# Reshaping a minibinder interface on an HxlR family regulator

The target is an HxlR family transcriptional regulator from Streptomycetaceae.

Target sequence: MTRSQAVNPNVCGVTAAIAVIDGKWKTSLLWLLEAGPHRPAELRRRLPGLSEKVLTQALREMESDGLVHREVHDVLPLKTVYSLTDFARRLSEALGPVSDLGHERLDRMAAEQAGQVELSAS

Starting minibinder: PTERERLRAARLDVLREIAQEIREAREAGDRKRARQLEHRHRHLYGQFFGDDPEMAALAQEPYEEAMQ

Predicted complex (target, then binder):
């Protein structure tokens, strides 16, 4: 399937960076893996509500986008471990200031909504 | 307890664990780690409870516990 007129997320560096964490669980996985390598079962235990199917798909996409390394140990039983790439560690650090700005905006919106509800109730 | 109540409890337990890590990082003077953990905590708060009004009302407690 080809989109000849769509905005290419790889044209802008910010757009390209956001595209690799675009998904419900990907930022959560990114920040969990900052603590070190994890097996899939460990990730699911720390993210209750994340199904095995959704986790597997998210990790495959993150591997394809260069965020995680997948290591399979040949010793039986076979064990798969995921860890962050260097690119993903640097991306995670870059997201901190962005998160700070996002939180400031969310706090302002919440305060404005509370003020509006108060005025309506009077 | 229902499956929904068990899920809510498990999510609150994860947030409490991170809150303990935040307190430990602050006591150690590790400001970079504490800030990273605070971002993780607030992100998971929204991930777990941000789009469910019933669960979102319950989620405000874990943030307050992280600050104690």
């Amino acid at each position: 399937m080809t989109r000849s007129q769509a905005v290419n997320p790889n044209v802008c560096g910010v757009t390209a960076a956001i595209a690799v964490i675009d998904g419900k669980w990907k930022t959560s996985l990114l920040w969990l893996l900052e603590a070190g390598p994890h097996r899939p079962a460990e990730l699911r235990r720390r993210l209750p509500g994340l199904s095995e199917k959704v986790l597997t798909q998210a990790l495959r996409e993150m591997e394809s986008d260069g965020l995680v390394h997948r290591e399979v140990h040949d010793v039986l039983p076979l064990k798969t471990v995921y860890s962050l790439t260097d690119f993903a560690r640097r991306l995670s650090e870059a997201l901190g200031p962005v998160s700070d700005l996002g939180h400031e905006r969310l706090d302002r919106m919440a305060a404005e909504q509370a003020g509006q509800v108060e005025l309506s109730a009077s | 307890p229902t499956e929904r109540e068990r899920l809510r409890a498990a999510r609150l337990d994860v947030l409490r664990e991170i809150a303990q890590e935040i307190r430990e990082a602050r006591e150690a003077g590790d400001r970079k780690r504490a800030r990273q953990l605070e971002h993780r905590h607030r992100h998971l708060y929204g991930q777990f409870f941000g789009d469910d009004p019933e669960m979102a009302a319950l989620a405000q407690e874990p943030y307050e516990e992280a600050m104690q």

All structures and binding effects described here were computed, and none was measured.

## The second helix and the target's W31

Step 1 tried R35->G, H39->Q and Q47->N, and the predicted effect was negative. In the binder's second helix, R35 and H39 had engaged the target's D100, while Q47 had hydrogen-bonded to the target's S28 and K24 backbone. The variant could not be placed reliably, leaving its contacts unknown, but glycine cannot form a salt bridge and asparagine may have fallen short.

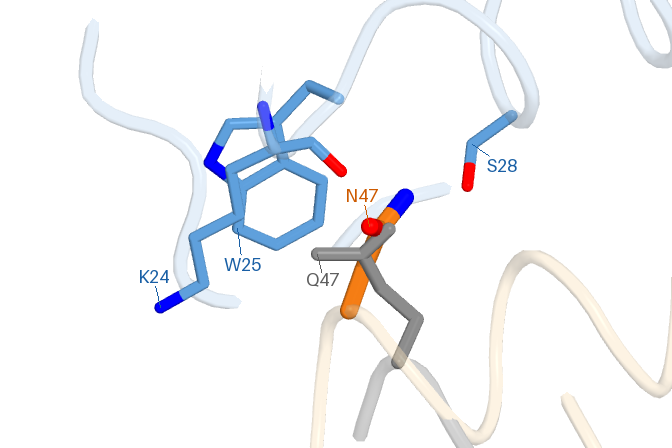
Q47->N, laid onto the earlier pose near K24, W25 and S28, with the old side chain gray, the new orange and target residues blue. In every panel, a dashed line is a polar contact in that particular model; a bond that most other predictions lack is treated as absent in the text.

With R11->Y, H39->Y and R42->S in step 2, the modelled interface deteriorated. The binder's H39 had rested against the target's W31 and G96, and its R42 had paired with the target's D107. No dependable pose emerged. Tyrosine may have been too broad at 39, and serine offered neither arginine's reach nor its charge.

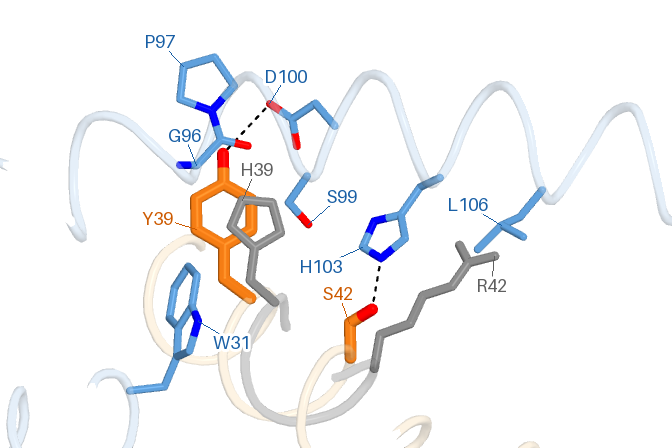
H39->Y and R42->S near the target's W31, G96, D100 and H103.

Step 3 combined L7->W, V14->Y and H43->F, giving a design much less likely to bind, by the model. Its placement was uncertain. The binder's H43 had hydrogen-bonded to the target's S28, which a phenylalanine side chain cannot do, and the larger rings in the first helix may have crowded the target's P48.

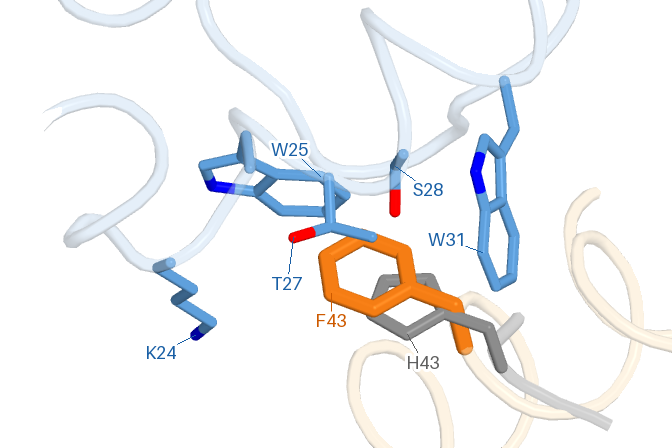
H43->F, laid onto the earlier pose beside the target's T27, S28 and W31.

## The P48 loop and the edges of the site

The swaps of step 4, R11->Y, E38->R and G50->K, had a strongly negative predicted effect. Of these binder residues, only R11 had held a steady contact, lying against the target's P48 and hydrogen-bonding to its backbone. With no trustworthy pose, a lost bond could not be distinguished from a disturbance of the binder's loop at G50.

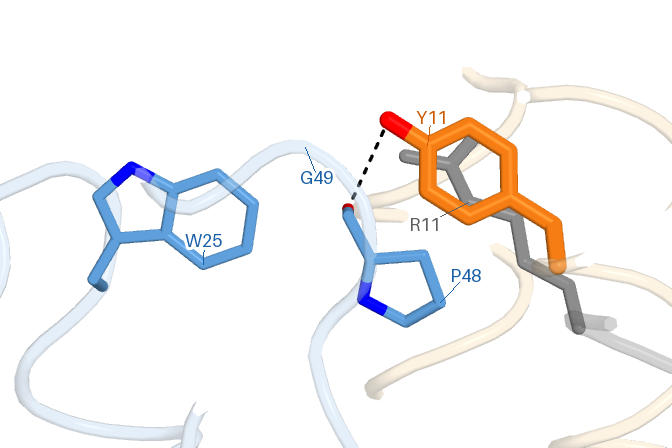
R11->Y near the target's W25, P48 and G49.

Step 5 made R11->K, K32->A and R42->Y and was far inferior by the score, with no reliable placement. Lysine kept the charge at binder position 11 but lacked arginine's broad hydrogen-bonding tip. The other swaps removed positive charges near the target's E93 and D107, which may also have mattered.

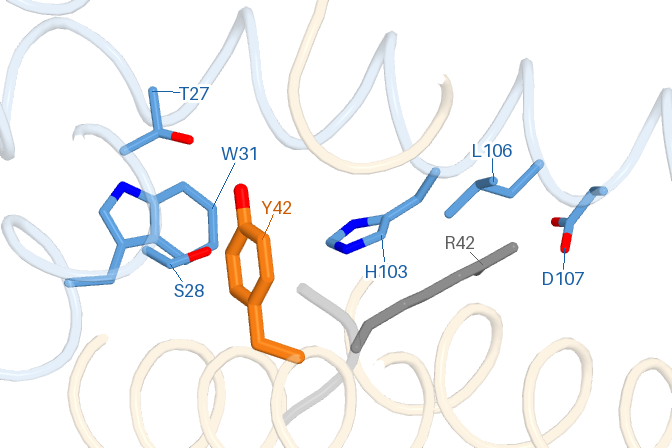
R42->Y near the target's H103, L106 and D107.

After A10->K, R42->G and L44->N in step 6, the design was expected to be a weaker binder. Its small A10 had sat against the target's P48, and its L44 had grazed the target's S28 and L47. The pose was unresolved, but glycine tends to loosen helices, and asparagine probably suited the greasy L47 poorly.

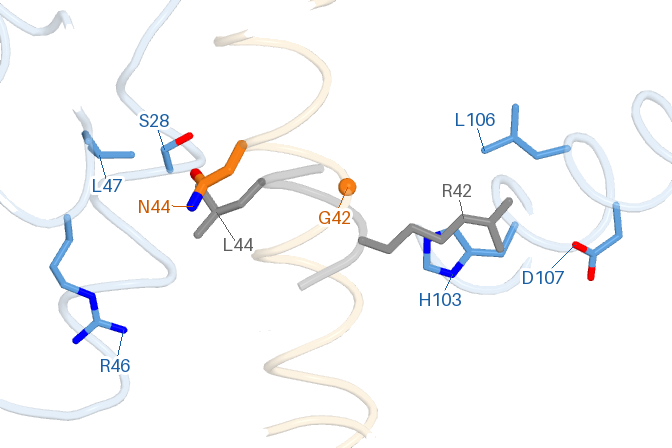
R42->G and L44->N near the target's S28, L47, H103 and D107.

Step 7 introduced L7->F, R35->Y and Q36->R, and the modelled interface deteriorated. The binder's L7 had touched the target's P48, and its R35 had paired with the target's D100. An arginine at 36 might have reached the target's E34, which Q36 only brushed, but no convincing pose supported that idea.

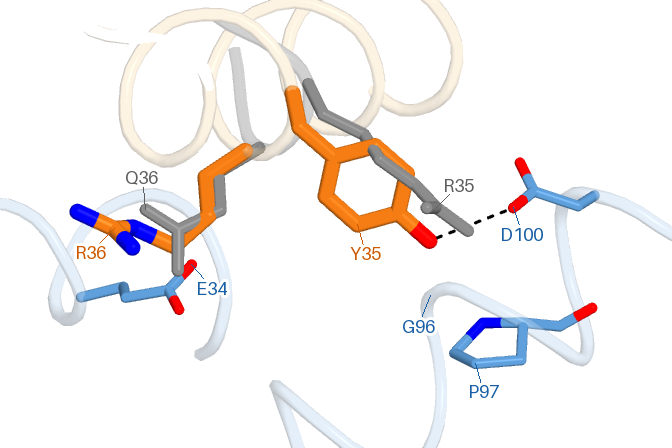
R35->Y and Q36->R near the target's E34, P97 and D100.

For H39->L, R42->Y and Q47->I in step 8, the predicted effect was strongly negative and the placement uncertain. The original binder side chains had made polar contacts with the target's D100, D107, S28 and K24 backbone. More hydrophobic replacements probably left such groups without partners.

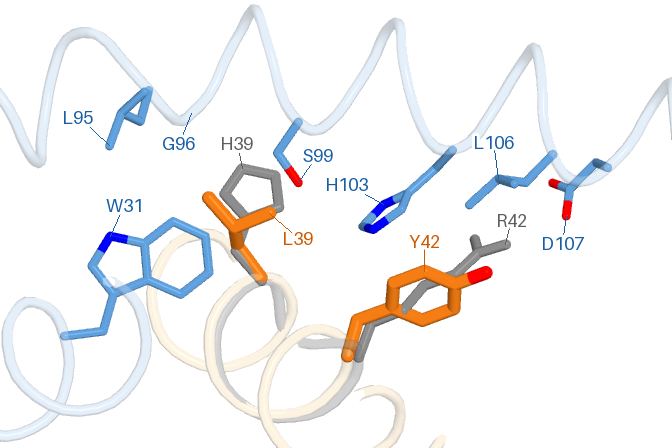
H39->L and R42->Y, laid onto the earlier pose near the target's W31, G96, H103 and D107.

## The hydrophobic patch around L32

Step 9, with R11->E, V14->D and R40->V, left the design less likely to bind, by the model, and without a dependable pose. The first two swaps put acids where the binder had covered the target's nonpolar P48. The binder's R40 had lain along the target's W31 and bonded to its backbone, a reach that valine probably could not match.

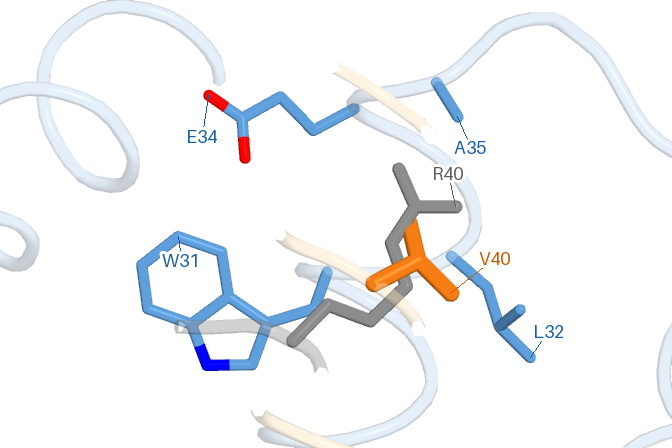
R40->V near the target's W31, L32, E34 and A35.

Step 10 paired R40->M with L44->F, and the modelled interface improved greatly. Methionine gave up the backbone hydrogen bond but touched both W31 and L32 of the target. Phenylalanine settled against the target's S28, L32 and L47, where leucine had made only glancing contact. Together they probably buried this patch more completely.

Elsewhere, the binder's E21 gained a salt bridge to the target's R46 and its Q36 engaged the target's E34, while its R42 lost the bridge to D107. The variant replaced the starting sequence as the working design.

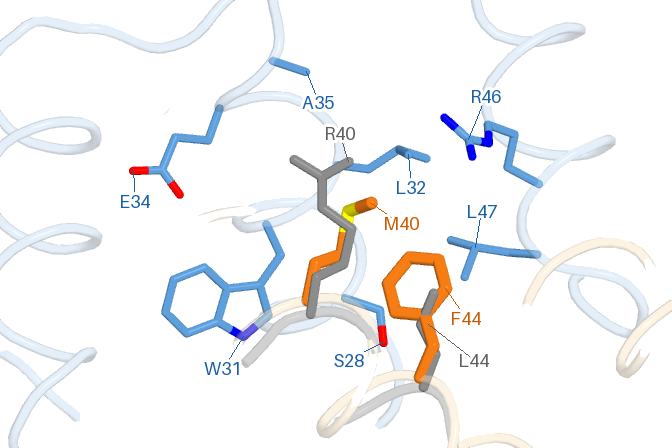
R40->M and L44->F beside the target's S28, W31, L32 and L47.

Step 11 added V14->R, I18->A and Q47->I, and the result was far inferior by the score. No pose was trustworthy. The binder's V14 had nestled against the target's R46 and P48, so an arginine there risked charge repulsion. Alanine shortened a marginal contact with that R46, and isoleucine could not supply glutamine's hydrogen bonds.

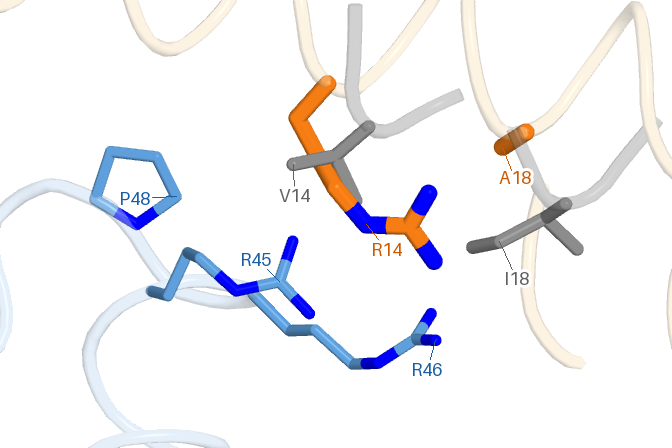
V14->R and I18->A near the target's R45, R46 and P48.

E17->R and M40->R, in step 12, were expected to make a much weaker binder. Reversing the charge at 17 broke a salt bridge to the target's R46, and the binder's E21 lost its bridge there too. The restored R40 paired with the target's E34 but no longer touched L32. The binder's Q36 also let go of E34, while its R42 regained the target's D107. The new charge pairs apparently did not repay the losses.

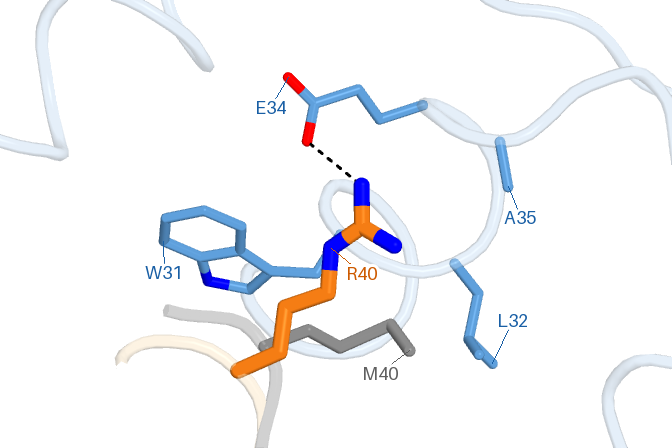
M40->R beside the target's W31, L32, E34 and A35.

Step 13 tested M40->Q, F48->W and M55->L, with a strongly negative predicted effect. Glutamine bonded to the backbone of the target's W31 but, like arginine, missed L32. Tryptophan kept phenylalanine's contacts with the target's L47 and P48, and binder position 55 stayed clear of the target. Lost hydrophobic coverage was a plausible cause, though no swap was tested alone.

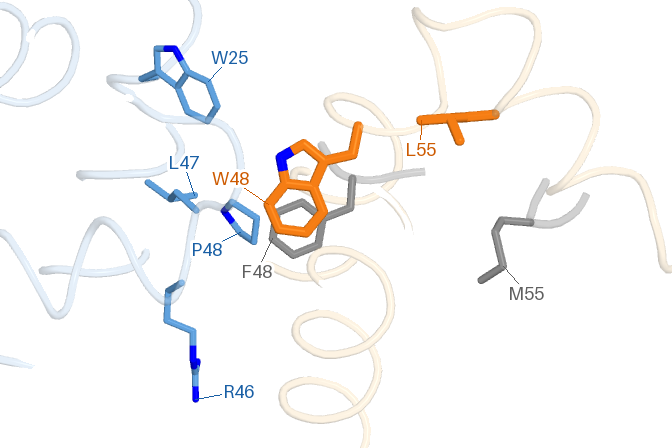
F48->W and M55->L, with the target's W25, R46, L47 and P48.

## Around D100 and beyond the contact surface

In step 14, R31->E, Q36->L and H39->R made the design more likely to bind, by the model. Leucine traded a hydrogen bond to the target's E34 for packing against W31, E34 and A35. Arginine turned histidine's hydrogen bond with the target's D100 into a salt bridge, which probably suited that acid better. The binder's R33 also bonded to the backbone of the target's A35, while binder position 31 made no steady contact. All three swaps entered the working design.

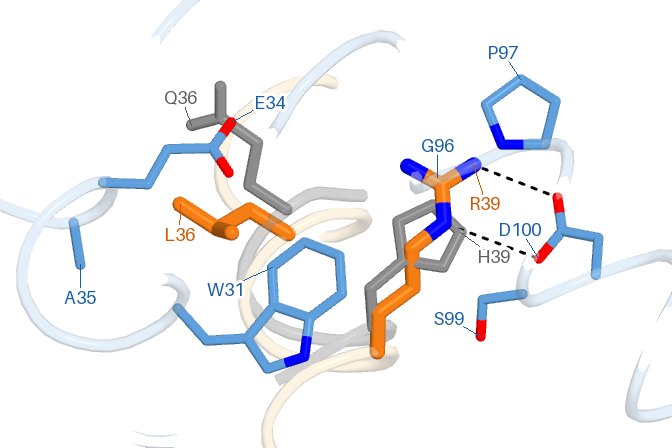
H39->R and Q36->L near the target's W31, E34, A35, G96 and D100.

Step 15 brought Y45->R, E61->Q and P62->A, and the outcome was superior by the score. None of these binder positions touched the target steadily before or after, so the contacts did not explain the gain. Removing a proline may have steadied the third helix. These swaps were also carried forward.

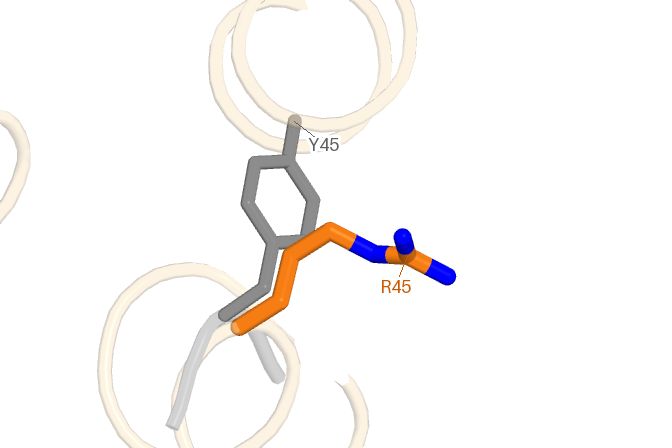
Y45->R, with no target residue close enough to be drawn.

With E17->D, E21->D and R39->Q in step 16, the modelled interface deteriorated sharply. The binder's glutamates had by then paired with the target's R45 and R46, and the shorter aspartates lost both bridges, suggesting that reach mattered as well as charge. Glutamine still touched the target's W31 but lost G96 and D100. The binder's K32 and L36 also parted from the target's E93, E34 and A35, despite added hydrogen bonds from its H43.

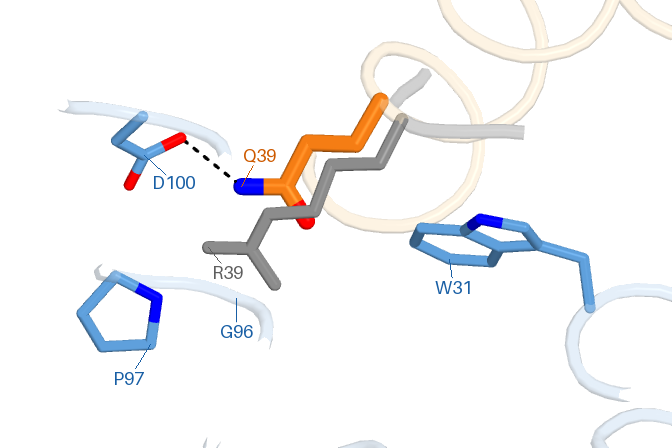
R39->Q near the target's W31, G96, P97 and D100.

## What this target wants from a binder

The best design came from step 15 and combined the swaps of steps 10, 14 and 15. It was far superior to the start by the score, with a confidently predicted interface.

Final minibinder: PTERERLRAARLDVLREIAQEIREAREAGDEKRARLLERMHRHFRGQFFGDDPEMAALAQQAYEEAMQ

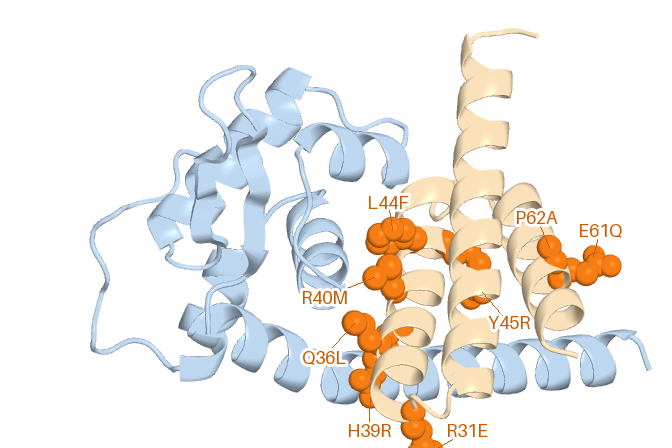
The final complex, with the target pale blue, the binder pale orange and side chains that differ from the start as orange spheres.

The predictions favored a hydrophobic center, with the binder's M40 and F44 covering the target's W31, L32 and L47, and its L36 lying against the target's A35. The binder's L7, A10, V14 and F48 surrounded the target's P48. Its R11, H43 and Q47 supplied hydrogen bonds to the target's P48 backbone, S28 and K24 backbone.

Around that center, the predictions favored long, complementary charges: binder E17 and E21 for the target's R45 and R46, and binder K32 and R39 for the target's E93 and D100. The bridge to the target's D107 appeared dispensable.

They disfavored designs with polar or short residues at binder position 40, added bulk or acids against the target's P48, shortened or reversed charges, and greasy replacements for H43 or Q47. Because the swaps always came in groups, each of these preferences remained an inference.